Minibinder design against a Lokiarchaeota DUF424 family protein

A phenylalanine on the last strand of the target lay in the middle of the binding site, where the starting design paired a strand of its own with the target's backbone. The target was a DUF424 family protein, or possibly one domain of it, from a Candidatus Lokiarchaeota archaeon, and the minibinder had 74 residues. All structures and outcomes here were predicted by computer, and none was measured in an experiment.

Target sequence: MKVYIKLHNKPSGQVIAVCDADLLGKVIKTKKLSINVSTGFYKGELISIEEAINILKNASNFNIIGSNIIAAVVRNKIIPDTAILKINNIPLAMKFII

Starting design: DADLLAPFEVVARRPLSEGVSEVLVYARPEDSEDPDDGEYFPFVFAAGLSDAEIAARLARLRDEGSFPPFRLLR

Predicted complex (target, then binder):
């Protein structure tokens, strides 16, 4: 299973964006909330979930979206399952130590 | 995008692990005058911050594009 990972260098620090590969370019929405899984934010290198987990274990700041990557970060105790926002059954999580 | 998240209101928090906490944040569209048209967003954040510090950091992170823009629909 593959994910896109992109490193962003922001004024406050580095932020990593990860999405399940099959979500790239999609708009995910409910009646009240929408998010675009935009290529500008998420399209970086295509890697395995195992590689992404090794990177995310040591990441201070990240945005992740997708059932596969979220299941993996929860299993590896990187993010608790209580910190998951679901949009139309698609899970997302955000972490910032900045 | 037309609907930016603001203001950020911390409504709950709990400690998670060394130096981090889970926070639940309520946010409305920036041009909204209806207090009930927002949504609740969980974040994992550094521990030991006040509600005001978290809100200020979220506003800065939003303005820098450090998390994806959410669009709150009406």
């Amino acid at each position: 299973m593959k994910v896109y990972i992109k490193l962003h260098n922001k004024p406050s620090g580095q932020v990593i964006a990860v999405c399940d590969a099959d979500l790239l370019g999609k708009v995910i929405k409910t009646k009240k909330l929408s998010i675009n899984v935009s290529t500008g934010f998420y399209k970086g290198e295509l890697i395995s979930i195992e590689e992404a987990i090794n990177i995310l274990k040591n990441a201070s700041n990240f945005n992740i979206i997708g059932s596969n990557i979220i299941a993996a970060v929860v299993r590896n105790k990187i993010i608790p399952d209580t910190a998951i926002l679901k949009i139309n059954n698609i899970p997302l999580a955000m972490k910032f130590i900045i | 995008d037309a609907d930016l998240l603001a203001p950020f209101e911390v409504v709950a928090r709990r400690p998670l692990s060394e130096g981090v906490s889970e926070v639940l944040v309520y946010a409305r569209p920036e041009d909204s005058e209806d207090p009930d048209d927002g949504e609740y967003f969980p974040f994992v954040f550094a521990a030991g911050l006040s509600d005001a510090e978290i809100a200020a950091r979220l506003a800065r992170l939003r303005d820098e594009g450090s998390f994806p823009p959410f669009r709150l629909l009406r």

The binder's third strand ran beside target M94 and F96, and its fourth strand beside target S34. Its helix reached the target's K10 to S12 segment and the C-terminal I98. Each variant was made from the current lead, initially the starting design, and compared with it. Replacements always refer to binder positions.

Variant 1 combined F to V at position 43 with R to K at position 57. F43, on the third strand, had rested on target M94 and F96, while R57, on the helix, lay against target I98 and hydrogen-bonded to its backbone. The calculation disfavored the pair. V43 kept both partners, but K57 only grazed I98, and binder R60 lost its hydrogen bond to target S12. Both new side chains were shorter and may have filled the interface less well.

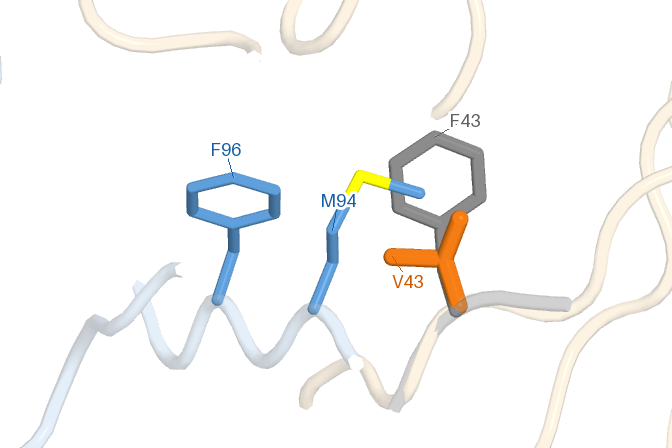
F to V at position 43 beside target M94 and F96, with the old side chain in gray, the new one in orange and target residues in blue. Here and below, any dashes link polar atoms that lie close in one sampled model; the text follows the consensus of the predictions, so the two can differ.

Variant 2 changed the fourth strand, with F to Y at position 70 and R to A at position 71. F70 had sat among target L33, I35, L85, I87, L92 and M94, and R71 paired its backbone with target S34. This variant was strongly disfavored. A71 preserved the pairing, whereas Y70 lost L85, I87 and L92. A hydroxyl probably suited this hydrophobic pocket poorly, although the loss of the arginine could have contributed.

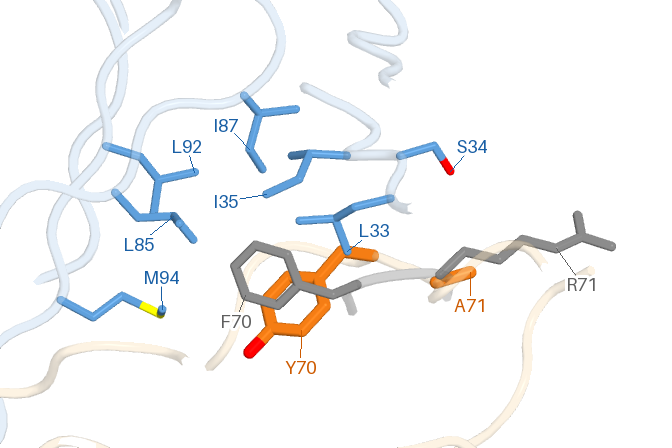
F to Y at position 70 and R to A at position 71, with target L33, S34, I35, L85, I87, L92 and M94.

Variant 3 was V to I at position 44, a third-strand residue that touched target I79 and K95 and made backbone hydrogen bonds with M94 and F96. The calculation had no real preference. I44 kept all of this and also reached target A83. There seemed to be room for an extra carbon, but little reward for it.

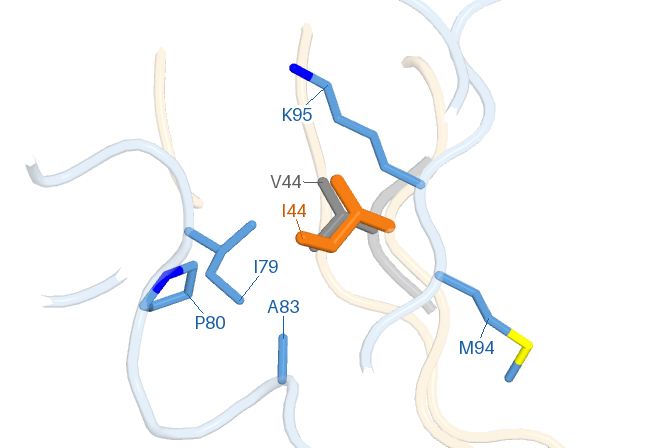
V to I at position 44, with target I79, P80, A83, M94 and K95.

Variant 4 introduced V to E at position 20, on the second strand, where the valine had only brushed target I97. The result was about even, so the replacement was not kept. E20 formed a salt bridge with target K95 and lay against I97, while binder L72 lost contact with target L33. Salt bridges near a surface often gain little because they compete with water, which may have applied here.

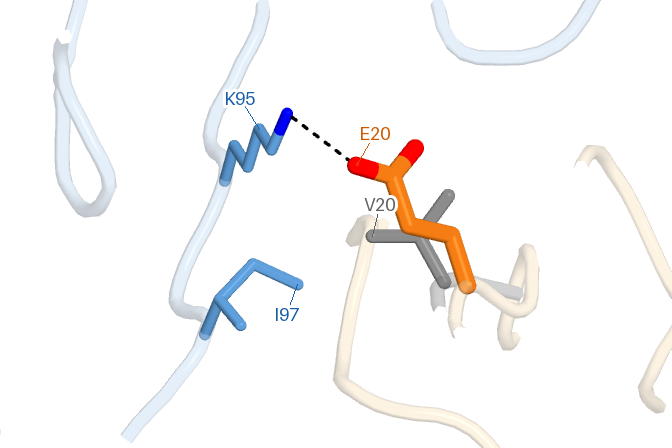
V to E at position 20, with target K95 and I97.

Variant 5 made F to V at position 43 alone, removing the ring that lay on target M94 and F96. It was disfavored by the calculation. The valine still touched both, but binder F41 lost target L33, P68 lost target I35, and R60 lost its bond to target S12, despite some new contacts elsewhere. The larger ring probably helped seat the surrounding interface, and its removal may also account for variant 1.

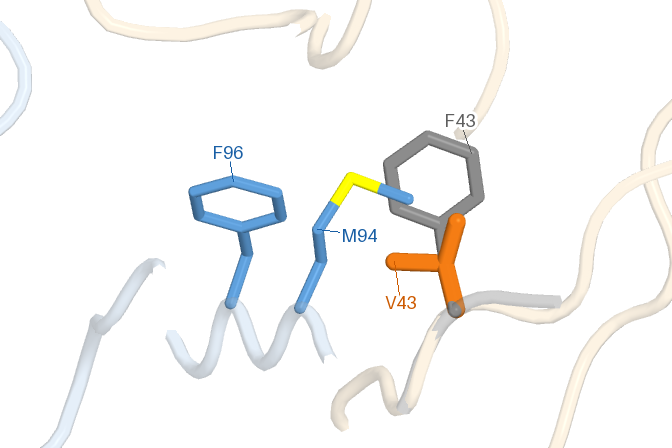
F to V at position 43, with target M94 and F96.

Variant 6 paired F to H at position 43, over target M94 and F96, with E to A at position 64. E64, on the helix, had touched target P11, bonded through its backbone to K10, and hydrogen-bonded to S12 at both backbone and side chain. The calculation strongly disfavored the combination and could not place the binder reliably. Histidine brought polarity to a hydrophobic patch and alanine had no side-chain hydrogen bonds to offer, so either could have been responsible.

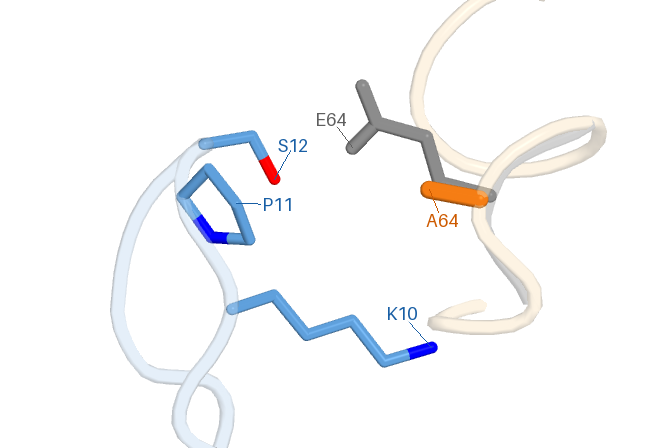
E to A at position 64, with target K10, P11 and S12.

Variant 7 carried E to D at position 39 and E to L at position 64. The former glutamate, on the third strand, had formed a salt bridge with target K32, and the latter had held the target's K10 to S12 segment. This pair was heavily disfavored, and no dependable binding geometry emerged. Aspartate has less reach and leucine cannot replace a carboxylate's hydrogen bonds, but their effects could not be separated.

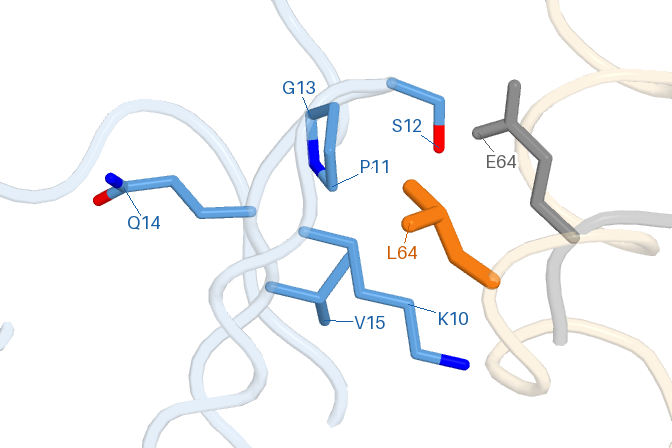
E to L at position 64, with the target stretch from K10 to V15.

Variant 8 joined L to V at position 61 with P to V at position 68. L61, on the helix, had leaned on target F96, and P68, in the following loop, on target I35, F41 and N63. The calculation disfavored this by a wide margin. V61 still met F96, but V68 lost target F41, and binder A46 lost target I97. Valine is a poor helix former and lacks proline's backbone restraint, so both elements may have been unsettled.

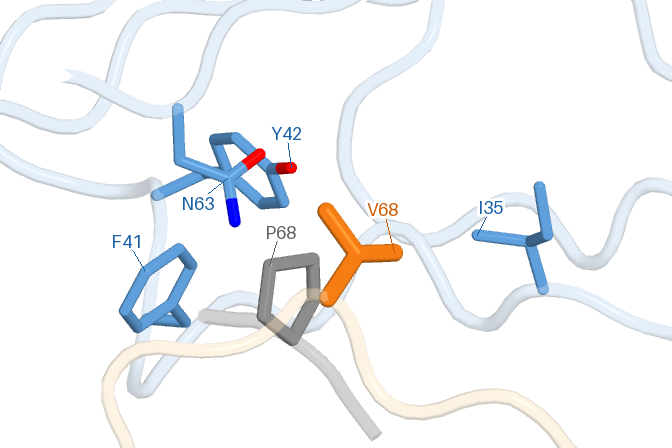
P to V at position 68, with target I35, F41, Y42 and N63.

Variant 9 had E to W at position 64 and P to H at position 69. It replaced the glutamate bonded to target S12 and a loop proline that made only glancing contact with target S34 and I35. It was strongly disfavored, with the binder's placement left uncertain. Tryptophan may have been a poor match for the small polar site, or the loop may have needed its proline.

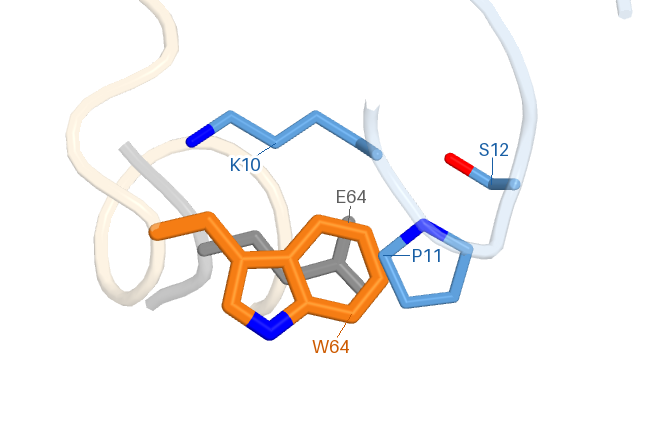
E to W at position 64, with target K10, P11 and S12.

Variant 10 combined E to L at position 22 with F to L at position 67. E22, on the second strand, had touched target T82 and A83 and hydrogen-bonded to T82, while F67, in the loop after the helix, lay on target M94 and F96. The calculation favored this variant, and it became the current lead. L22 kept both neighbors without the hydrogen bond, and L67 retained only F96. Binder F41 and P68 now reached target M94, and P69 gained a backbone hydrogen bond with target N36. The smaller residue at 67 may have let the loop settle closer, though neither replacement was tested alone.

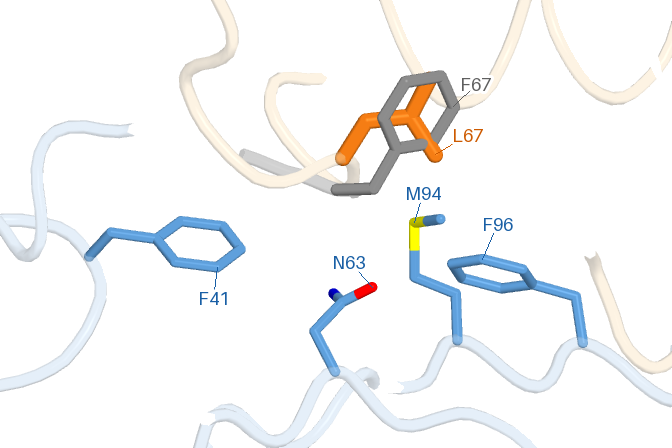
F to L at position 67, with target F41, N63, M94 and F96.

Variant 11 applied F to Y at position 41 and L to S at position 67 to the new lead. Binder F41, on the third strand, had contacted target L33, L85 and M94, and L67 had contacted F96. The pair was strongly disfavored and gave no trustworthy model of the complex. Each replacement put a hydroxyl against hydrophobic target residues, a plausible cost at either position.

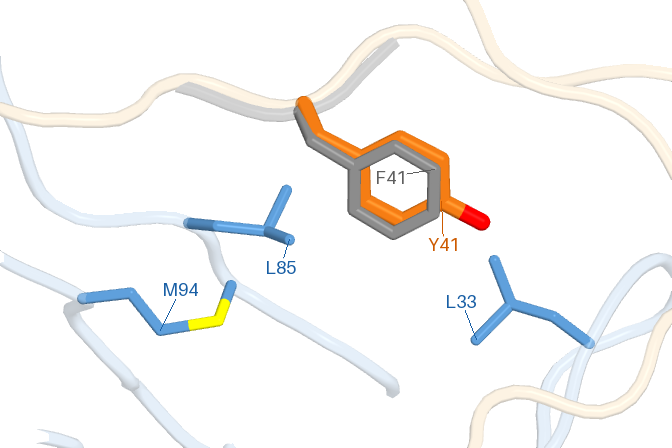
F to Y at position 41, with target L33, L85 and M94.

Variant 12 was G to E at position 38, a loop glycine whose backbone hydrogen-bonded to target K32. The calculation came out strongly against it. E38 made no lasting contact with the target, despite offering an acid to a lysine-rich region. Glycine can adopt backbone angles that other residues resist, and the loop probably depended on that freedom.

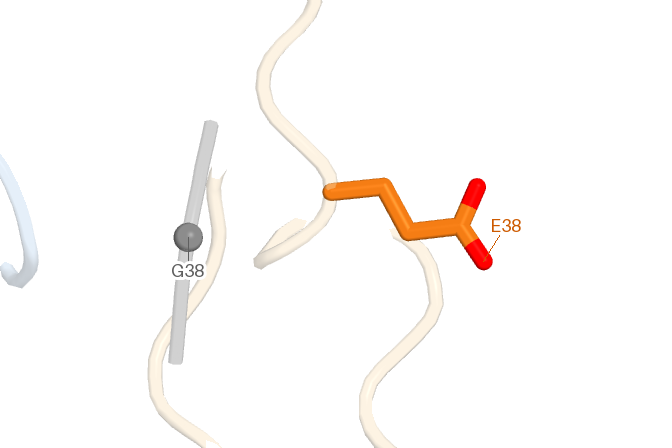
G to E at position 38, with the old binder laid onto the new pose and no target residue near enough to draw.

Variant 13 tested R to L at position 14, on the first strand, where the arginine hydrogen-bonded to target T82. It was neither favored nor disfavored, and the lead stood. L14 had no consistent target partner, which suggested that the bond to T82 had contributed little.

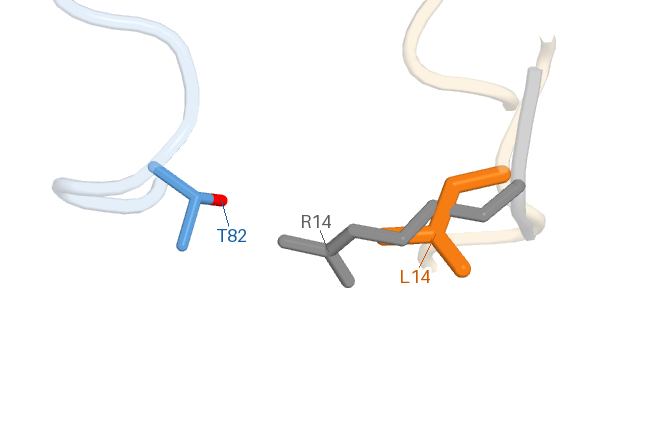
R to L at position 14, with target T82.

Variant 14 made D to E at position 37 and L to M at position 73. Both were loop residues: D37 had skimmed target K32, and L73 had touched K29, K32 and L33 while pairing its backbone with K32. The calculation was essentially indifferent. E37 remained marginal, and M73 lay against K31 and K32 with the backbone bond intact. That bond may have mattered more than the exact side chain.

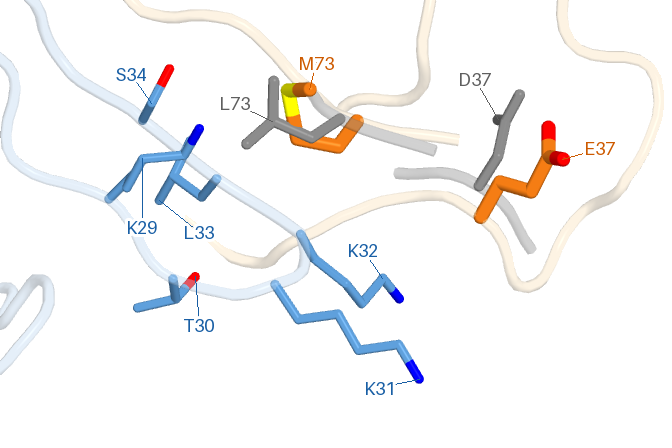
L to M at position 73 and D to E at position 37, with the target stretch from K29 to S34.

Variant 15 made E to R at position 64 alone, where the glutamate lay against target P11 and S12 and hydrogen-bonded to K10 and S12. The replacement was disfavored. R64 kept the backbone bond to K10 and a bond to S12, but lost the close packing and the bond to the S12 backbone. Arginine cannot accept hydrogen bonds as a carboxylate does. Neither can alanine, leucine or tryptophan, so this loss may have contributed in the earlier paired variants too.

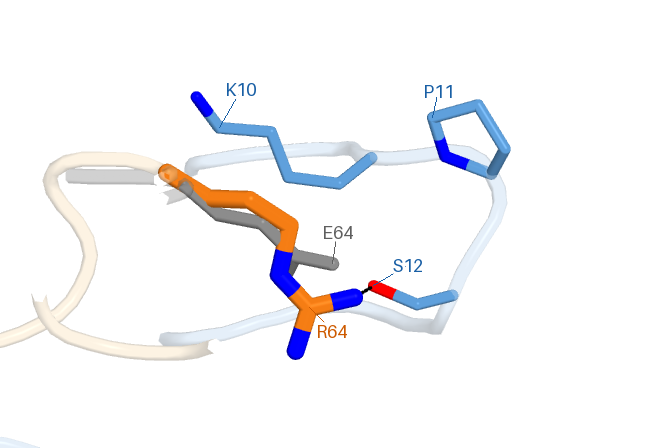
E to R at position 64, with target K10, P11 and S12.

Variant 16 was F to Y at position 45, a third-strand ring resting on target F96. It was favored by the calculation and was carried forward as the current lead. Y45 stayed on F96 and added a hydrogen bond to the backbone of target I98. Binder R57 moved its own bond from the I98 backbone to that of I97, L61 gained contact with I98, and V20 lost I97. The hydroxyl probably helped because it found a polar partner without displacing the ring.

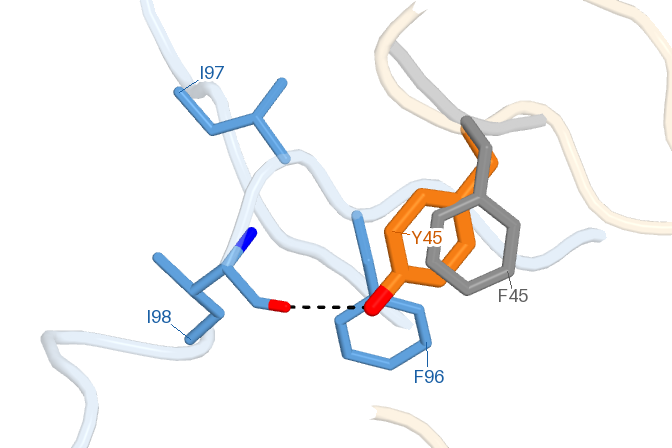
F to Y at position 45, with target F96, I97 and I98.

Variant 17 returned to V to I at position 44, now next to Y45. The valine still touched target I79 and K95 and paired with the backbone of M94 and F96. Once more the calculation saw little difference, and valine stayed. I44 again added contact with target A83, supporting the view that either branched side chain fitted.

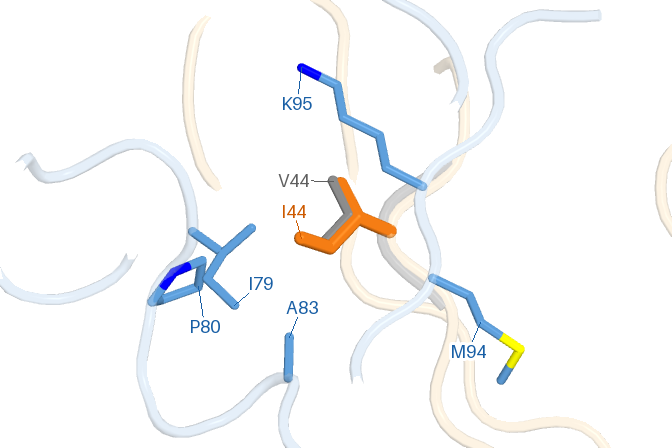
V to I at position 44, with target I79, P80, A83, M94 and K95.

Variant 18 repeated V to E at position 20, where the valine now only lightly touched target K95. In this background it was strongly disfavored. E20 again bridged to K95 and lay on I97, but binder Y45 lost its bond to target I98, A46 lost a backbone bond with F96, and R57 switched back from I97 to I98. The glutamate seemed to compete with the arrangement of the target's tail that came with Y45, which was absent when the same replacement proved neutral.

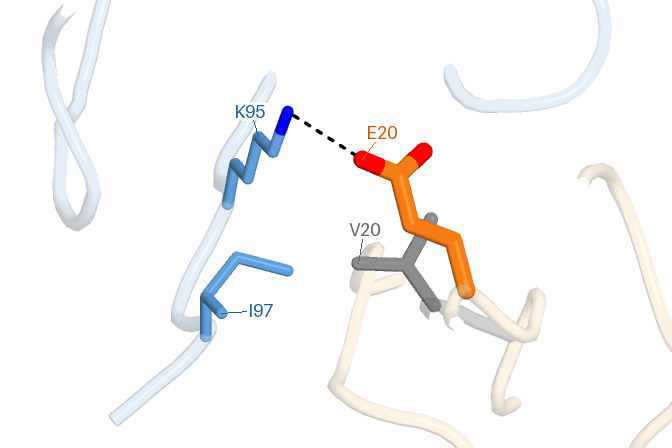
V to E at position 20, with target K95 and I97.

The best design overall was variant 16, carrying E to L at position 22, F to Y at position 45 and F to L at position 67. The calculation favored it strongly over the starting design and modelled its interface with confidence.

Final design: DADLLAPFEVVARRPLSEGVSLVLVYARPEDSEDPDDGEYFPFVYAAGLSDAEIAARLARLRDEGSLPPFRLLR

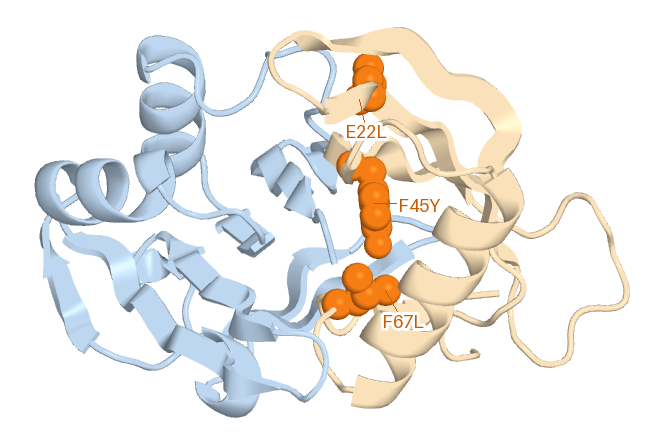
The final complex, with the target in pale blue, the binder in pale orange and the side chains that differ from the start as orange spheres.

Overall, the predictions favored a binder that paired backbones with the target at M94 to F96 and K32 to N36 and covered the hydrophobic surface between them. In the binder, that meant phenylalanine rather than valine at 43, valine or isoleucine at 44, and tyrosine at 45, where a hydroxyl could reach the target's backbone. Phenylalanines at 41 and 70 and proline at 68 looked worth keeping, and leucines at 22 and 67 were favored together, although all this came from paired replacements. At the edges, the predictions preferred glutamate at 64 for target S12 and glycine at 38 beside target K32, while positions 14, 37 and 73 tolerated the changes tried.

The things to avoid, by these predictions, were polar groups without partners on the hydrophobic surface, loss of the carboxylate at 64, and glutamate at 20 once Y45 was present. A new salt bridge or extra contact was not enough by itself to improve predicted binding.